Reshaping an antibody against an acyl carrier protein

A serine at the start of a helix is the landmark of this site on an acyl carrier protein from Actinomycetes. In this family, that serine is the attachment point for the phosphopantetheine arm that holds acyl chains. Our binder is an antibody Fv, and its structures and binding effects here, however believable, are computed rather than measured.

The target: MSTHDMDELVRGALHEIAPEADLRGLAPADDLRETLGLDSLDFLQLVEVLSERTGVRIDEDDYPRLDTLAGTVEFLTSAPQRS

The starting antibody: VH: DVQLQESGPSLVKPSQTLSLTCSVTGDSVRGRAWSWIRKFPGNRLEYMGYVRGKSLTIYNPSLKSRISITRDTSKNQYYLDLNSVTTEDTATYYCANAPPRYWGQGTLVTVSA VL: DIVLTQSPATLSVTPGNSVSLSCRASQSILNDLHWYQQKSHESPRLLIKYASTLLSGIPSRFSGSGSGTDFTLSINSVETEDFGMYFCQQNFSSPRTFGGGTKLEIK

Computed backbone of the complex, before any changes:
Amino acid sequence: MSTHDMDELVRGALHEIAPEADLRGLAPADDLRETLGLDSLDFLQLVEVLSERTGVRIDEDDYPRLDTLAGTVEFLTSAPQRS
Amino acid sequence: DVQLQESGPSLVKPSQTLSLTCSVTGDSVRGRAWSWIRKFPGNRLEYMGYVRGKSLTIYNPSLKSRISITRDTSKNQYYLDLNSVTTEDTATYYCANAPPRYWGQGTLVTVSA
Amino acid sequence: DIVLTQSPATLSVTPGNSVSLSCRASQSILNDLHWYQQKSHESPRLLIKYASTLLSGIPSRFSGSGSGTDFTLSINSVETEDFGMYFCQQNFSSPRTFGGGTKLEIK
Repeated sequence: MSTHDMDELVRGALHEIAPEADLRGLAPADDLRETLGLDSLDFLQLVEVLSERTGVRIDEDDYPRLDTLAGTVEFLTSAPQRS
Repeated sequence: DVQLQESGPSLVKPSQTLSLTCSVTGDSVRGRAWSWIRKFPGNRLEYMGYVRGKSLTIYNPSLKSRISITRDTSKNQYYLDLNSVTTEDTATYYCANAPPRYWGQGTLVTVSA
Repeated sequence: DIVLTQSPATLSVTPGNSVSLSCRASQSILNDLHWYQQKSHESPRLLIKYASTLLSGIPSRFSGSGSGTDFTLSINSVETEDFGMYFCQQNFSSPRTFGGGTKLEIK
């Protein structure tokens, strides 16, 4: 999956968990949780959606790599998929 | 460069509505989540609630029937309305983003007859 | 509601000594625990986010640790500018809550 396709997937997941959020101004380096005001339960829901749609296992140790849009895309494109 | 400033009355009578404005500069109100937080005499902080986007509001259950948080993206402002105040609502009121990193300077509101 | 219990309520320290401030959550909040400093007549200042991440511009003598329910803010070699109130705060779930605070004062 291309970086562009993964970016669209991550934005789609963000829209699903926070449909009211305005993602037009979200820059790749912006902190997702700080910018959108997500609580931990919102974030865990995002992780679940991302894992389901990509097949990538996301563990608690991986959460720091999901701080930004760009970091999330990079993590999901480079991580091994479940076998 | 995100700056927040509260404005509104410093004195409100019991049973009235407390109305405050937060003016935001250096970023758009549209793109972030925004909160109201108050500090009571005795240094107790209470997270009153926050707004995200055009329709999500999350209120502290202790205030749910009395609180309203709204925004106006054309003015780059967001607002607190707290109905039916009592002297126990006397506090310093802060606007902040959610989670709170950028804070206004705070405004003391006294509820007194 | 998730209750955050801070201890001690007041901590007296001589400048140059080190201190630790405790925050305990009534249930696991993973690492969703943030530390604020508030001096008299100032707004709260975020020091540490997500238990251990020090914000830019905050002196390195501040550090945070813990996860789950038990969290600690440490100040190595307290300076006179450090005296004031310290609050912990969680964004794990609604309502978002603060701890009752610890007052750090000169001994």

Antibody residues carry H: for the heavy chain or L: for the light chain, and target residues have no prefix. Numbering is sequential along each chain, not by an antibody scheme. The light chain meets the serine, Ser40, and its neighbor Leu41, while the heavy chain faces an acidic surface that includes Glu20, Asp22, Glu34 and Asp42. Each variant is built on, and compared with, the best design so far, called the parent sequence.

The first change is L:D32T, in CDR-L1, where the aspartate hydrogen-bonds to Ser40. Predicted binding is much weaker, and the variant has no reliable modelled pose. Threonine is shorter and neutral, so it may be unable to stand in for the carboxylate.

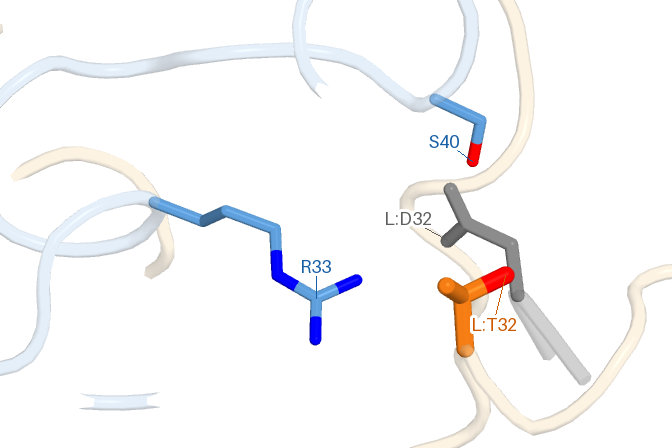
L:D32T near target Arg33 and Ser40, with the old side chain in gray, the new one in orange and target residues in blue. The close-ups each come from a single predicted structure, whose polar contacts are dashed; the text follows the consensus of the predictions, so the two can differ.

L:S94M replaces a CDR-L3 serine that only grazes Asp39. The predicted effect is strongly negative, with no dependable placement of the antibody. So faint a contact does not explain this, though methionine may need more room than is available.

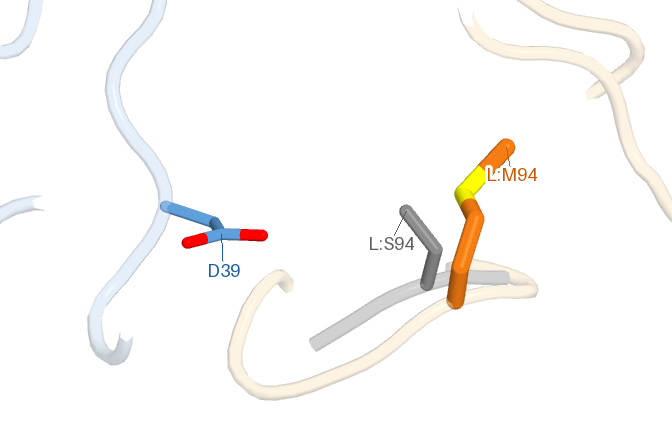
L:S94M near Asp39, with the variant overlaid on the parent sequence's pose.

The next variant combines H:Y50N, H:P99H and L:L30N. H:Tyr50 lightly touches Gly37 and Asp39, H:Pro99 rests against Glu34, and L:Leu30 brushes Leu44 and Glu60. Together the changes make predicted binding far weaker and leave the pose uncertain. All put more polar groups at the interface, but their individual effects cannot be separated.

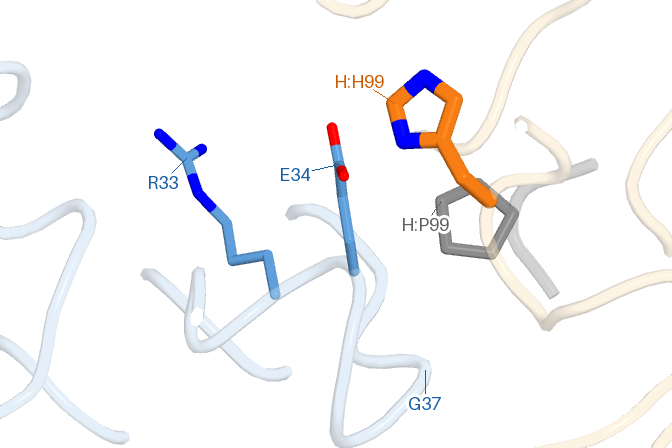
H:P99H with Arg33, Glu34 and Gly37.

L:D32A trims the aspartate that bonds to Ser40 down to a methyl group. Predicted binding comes out much weaker. Alanine hardly reaches the serine, although L:Asn91 gains a hydrogen bond to the Leu38 backbone and contact with Asp39. These apparently cannot make up for the missing carboxylate.

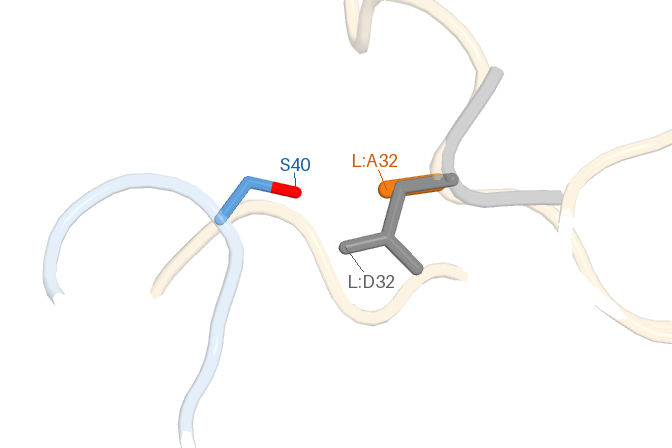
L:D32A beside Ser40.

H:R30H, L:D32N and L:Y50N come as a set. H:Arg30 forms a salt bridge with Asp22 while lying near the like-charged Arg24, L:Asp32 bonds to Ser40, and L:Tyr50 leans on Arg33. The predicted effect is sharply negative, and no trustworthy pose emerges. Giving up charged partners for both Asp22 and Ser40 is a plausible cause, though neither change is isolated here.

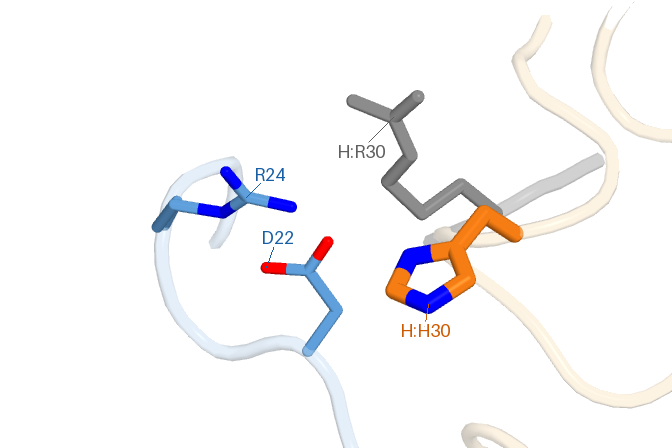
H:R30H near Asp22 and Arg24, with the variant overlaid on the parent sequence's pose.

Another variant brings together H:G53K, L:N91K and L:F92N. H:Gly53 skims Glu20. L:Asn91 and L:Phe92 make backbone hydrogen bonds with Ser40, and the phenylalanine also bonds to Leu41 and packs against both. Predicted binding is far weaker, with the complex poorly defined. Crowding by the lysines or loss of the ring could be responsible. Adding positive charge is evidently not enough, even against an acidic target.

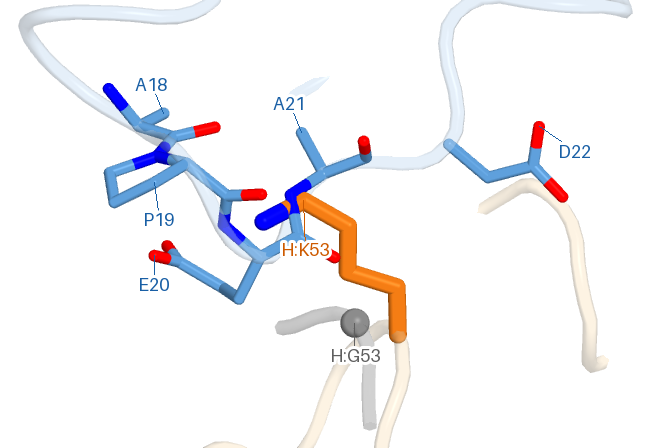
H:G53K beside the stretch from Ala18 to Asp22, with the variant overlaid on the parent sequence's pose.

In CDR-H1, H:R32Q changes an arginine in slight contact with Glu34 and Thr35. The result is weaker predicted binding. Glutamine keeps only a light touch on Thr35, and H:Arg52 stops packing against Glu20. The arginine's charge may help near this acidic surface even without a steady salt bridge.

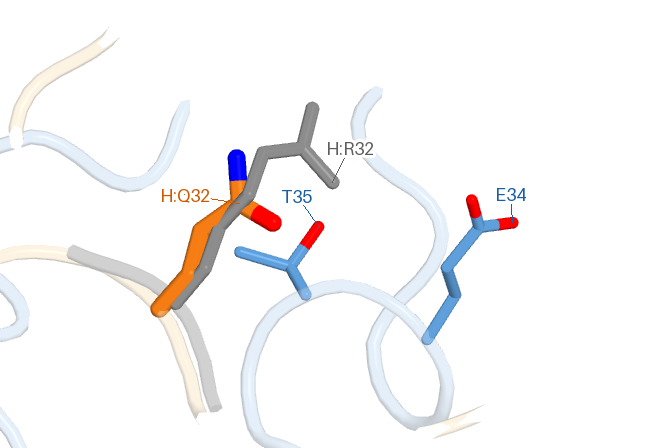
H:R32Q with Glu34 and Thr35.

L:D32P puts proline in place of the aspartate bonded to Ser40. Its predicted effect is heavily negative, and the antibody finds no convincing pose. Proline offers no side-chain hydrogen bond and may also distort the loop.

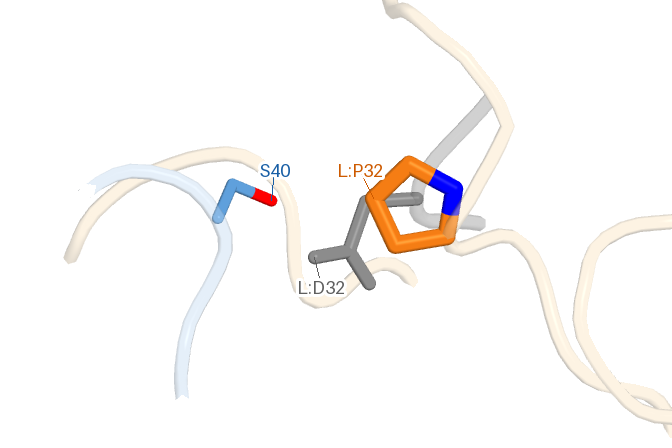
L:D32P beside Ser40.

In CDR-H3, H:P99M replaces the proline resting on Glu34. Predicted binding is stronger, and this variant becomes the parent sequence. Methionine still lies against Glu34, which now also takes a hydrogen bond from H:Asn97 and packs with H:Arg101. H:Tyr50 gains a hydrogen bond to the Gly37 backbone. A flexible, uncharged residue may let the loop settle more closely around the glutamate.

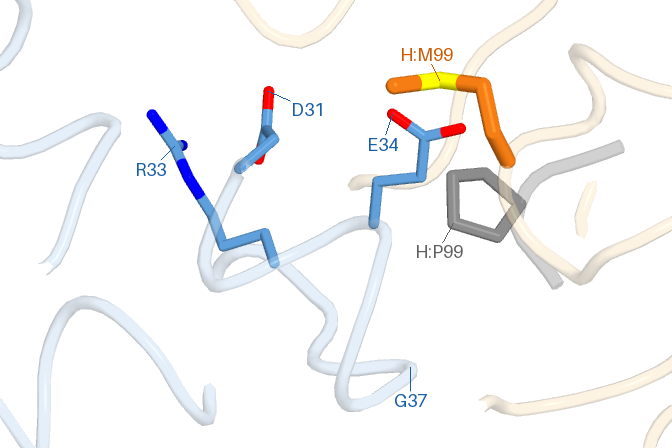
H:P99M with Asp31, Arg33, Glu34 and Gly37.

H:L56N, H:M99K and L:R96N follow together. H:Leu56 packs against Glu20 and H:Met99 against Glu34, while L:Arg96 sits loosely by Gly37, Leu38 and Asp39. Predicted binding turns out much weaker. H:Asn56 bonds to the Pro19 backbone, H:Lys99 touches Glu34 without forming a salt bridge, and L:Asn96 has no lasting contact. New contacts appear with Glu20, Leu36 and Asp39, but L:Lys49 loses a salt bridge to Asp31. The grip seems to shift, and no single change can be blamed.

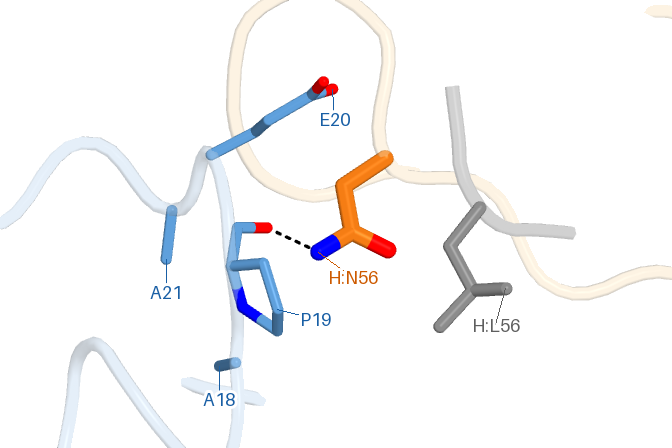
H:L56N with Ala18, Pro19, Glu20 and Ala21.

In CDR-L2, L:Y50D swaps the tyrosine lying against Arg33 for an aspartate. Predicted binding is about the same, and the parent sequence keeps its tyrosine. The aspartate makes no steady contact, even with Arg33, which suggests the ring contributes little at this stage.

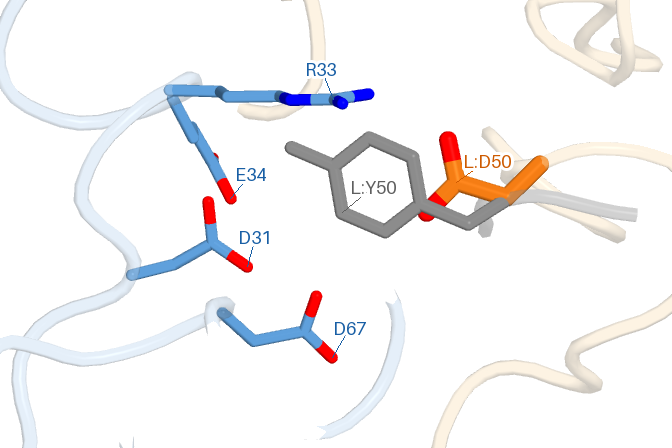
L:Y50D with Asp31, Arg33, Glu34 and Asp67.

On the heavy chain, H:Y50N alone removes the tyrosine that now bonds to the Gly37 backbone. The predicted effect is strongly negative. Asparagine makes no consistent contact, and the bridge from L:Lys49 to Asp31 disappears. Asparagine can donate a hydrogen bond, but it probably lacks the reach and bulk needed here.

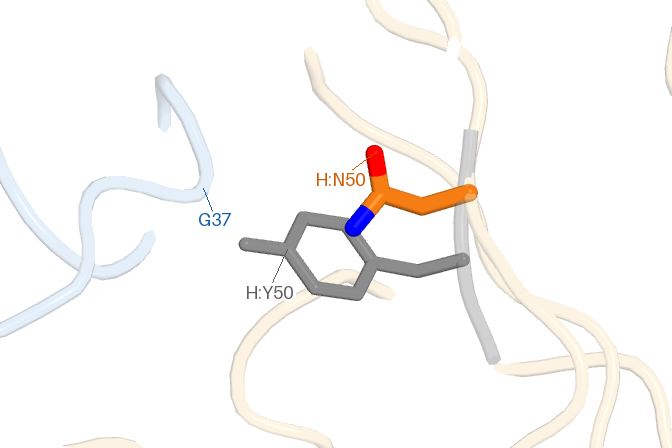
H:Y50N beside Gly37.

H:K54D reverses the charge of a CDR-H2 lysine that just brushes Glu20. The predicted effect is positive, and the change joins the parent sequence. Aspartate packs against Ala18, Glu20 and Ala21, while H:Arg52 gains a hydrogen bond to the Ile17 backbone and H:Gly53 one to the Leu36 backbone. H:Arg30 and H:Leu56 give up their packing on Asp22 and Glu20, respectively. Charge alone would argue against an acid here, so the benefit may come from a shorter side chain letting the loop sit closer.

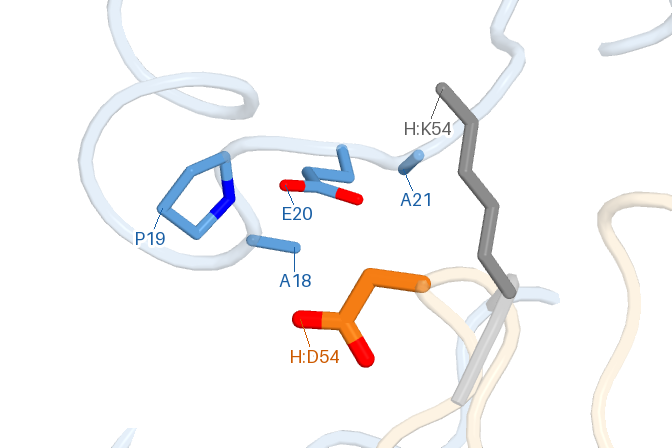
H:K54D with Ala18, Pro19, Glu20 and Ala21, with the earlier antibody overlaid on the new pose.

H:R52F, H:G53R and L:L30K make up the next variant. H:Arg52 bonds to the Ile17 backbone, packs on Gly37 and forms a salt bridge with Asp42. H:Gly53 bonds to the Leu36 backbone, and L:Leu30 lies against Leu44. Predicted binding is far weaker, and no pose is well supported. Phenylalanine cannot supply the arginine's polar bonds, and the other changes put charges beside target leucines, so any of them could contribute.

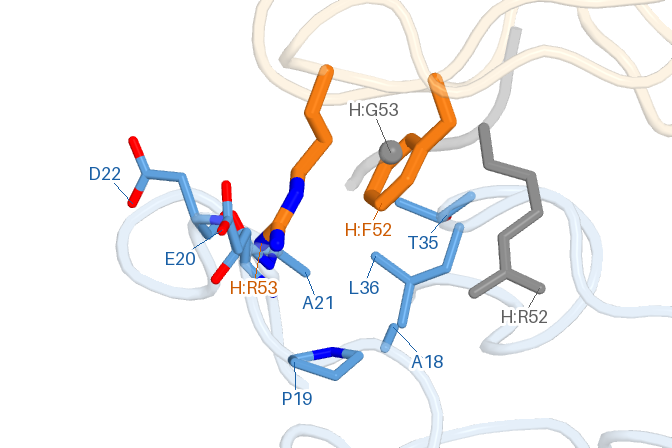
H:R52F and H:G53R near Ala18 to Asp22, Thr35 and Leu36, with the variant overlaid on the parent sequence's pose.

L:D32N, this time alone, turns the carboxylate bonded to Ser40 into an amide of nearly the same shape. Much weaker predicted binding follows. Asparagine only grazes Ser40, H:Arg101 loses its salt bridge and packing with Glu34, and L:Tyr50 loses contact with Asp67. Taken with threonine, alanine and proline, this suggests that the position needs the charged acceptor itself.

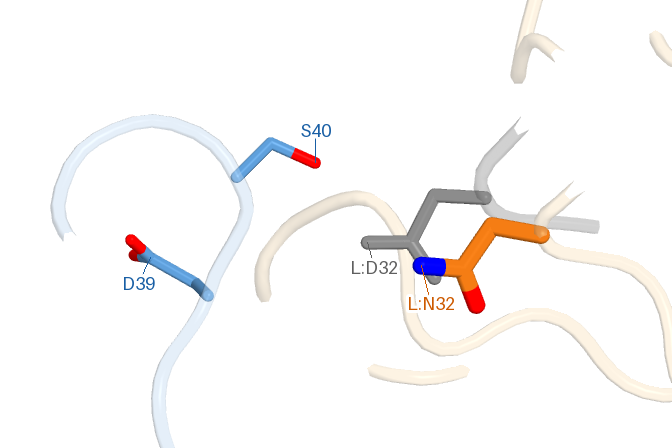
L:D32N with Asp39 and Ser40.

H:M99Y puts an aromatic ring where methionine lies against Glu34. The predicted effect is negative. Tyrosine keeps that contact, but L:Leu30 comes away from Leu44, and L:Tyr50 loses a hydrogen bond and packing with Asp31. The stiff, bulky ring may nudge the light chain out of place.

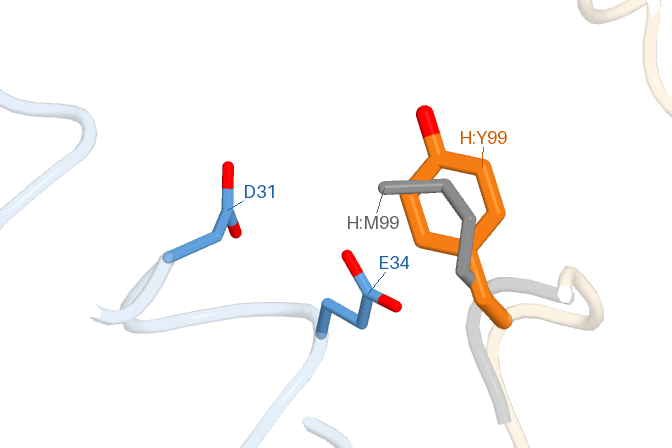
H:M99Y with Asp31 and Glu34.

H:R30N, H:D54H and L:F92T change the arginine bridging to Asp22, the aspartate against Ala18, Glu20 and Ala21, and the phenylalanine covering Ser40 and Leu41. For the set, predicted binding is weaker. H:Asn30 scarcely touches Asp22, H:His54 packs and makes a backbone bond with Glu20, and L:Thr92 holds Ser40 but not Leu41. H:Arg52 trades Ile17 and Gly37 for Ala18, Glu20 and Leu36, and H:Arg32 loses a bond to Gly25. The lost Asp22 bridge and Leu41 packing are plausible, unseparated causes.

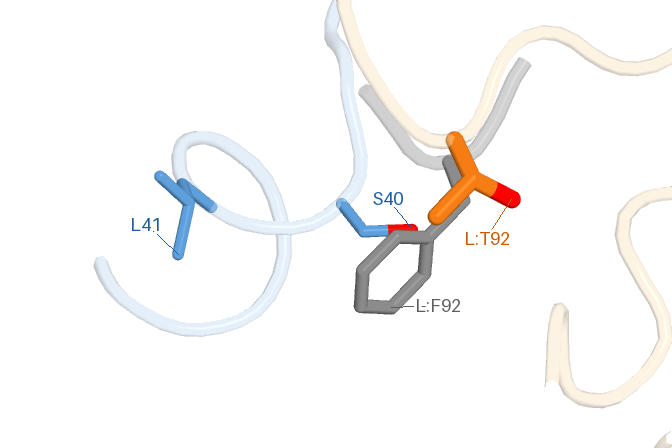
L:F92T with Ser40 and Leu41.

H:G31L, H:G53V and H:S55R enlarge three small residues. H:Gly31 lightly touches Asp22, Thr35 and Leu36, H:Gly53 bonds to the Leu36 backbone, and H:Ser55 has no regular contact. The variant has stronger predicted binding and becomes the parent sequence. H:Leu31 packs against Asp22 and Gly25, H:Val53 keeps the backbone bond while packing on Ala21 and Leu36, and H:Arg55 forms a salt bridge with Glu20. Filling gaps and pairing a charge could both help, but the credit belongs to the set.

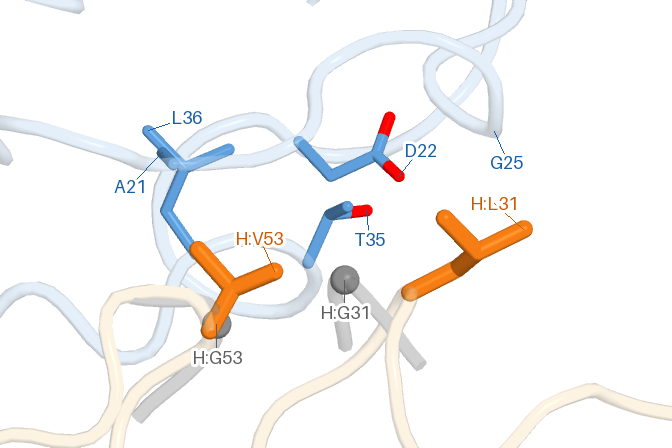
H:G53V and H:G31L with Ala21, Asp22, Gly25, Thr35 and Leu36.

That variant is the best design overall, carrying H:G31L, H:G53V, H:K54D, H:S55R and H:P99M with the light chain unchanged. Its predicted binding is much stronger than the starting antibody's, and its interface is modelled with confidence.

The final sequence: VH: DVQLQESGPSLVKPSQTLSLTCSVTGDSVRLRAWSWIRKFPGNRLEYMGYVRVDRLTIYNPSLKSRISITRDTSKNQYYLDLNSVTTEDTATYYCANAMPRYWGQGTLVTVSA VL: DIVLTQSPATLSVTPGNSVSLSCRASQSILNDLHWYQQKSHESPRLLIKYASTLLSGIPSRFSGSGSGTDFTLSINSVETEDFGMYFCQQNFSSPRTFGGGTKLEIK

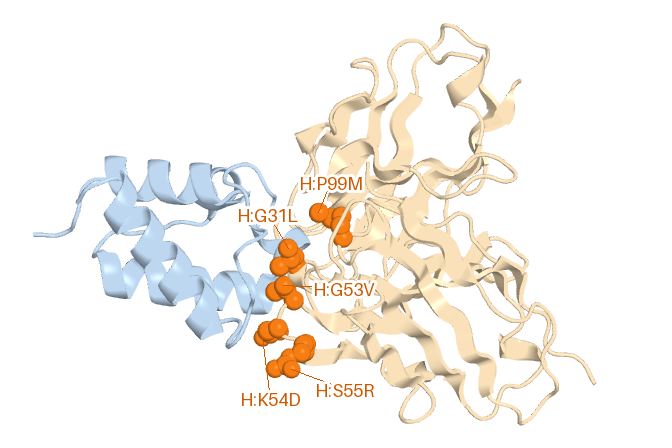
The whole final complex, with the target in pale blue, the antibody in pale orange and side chains that differ from the start as orange spheres.

For this target, the predictions most clearly favor aspartate at L:32 facing Ser40, tyrosine at H:50 reaching the Gly37 backbone, flexible methionine at H:99 against Glu34, and short aspartate at H:54 beside Ala18 and Ala21. They also favor arginine at H:32, which ends up bridging to Asp30. With less certainty, since these positions changed only in groups, they favor nonpolar side chains at H:31 and H:53, phenylalanine at L:92 over Leu41, and arginines at H:30, H:52 and H:55 paired with Asp22, Asp42 and Glu20.

The predictions argue against neutral substitutes at L:32, shortening H:50, tyrosine at H:99 and methionine at L:94, while L:50 appears more forgiving. They give no support to adding positive charge indiscriminately. On this acidic surface, they favor a close fit, with arginines placed where a carboxylate is within reach.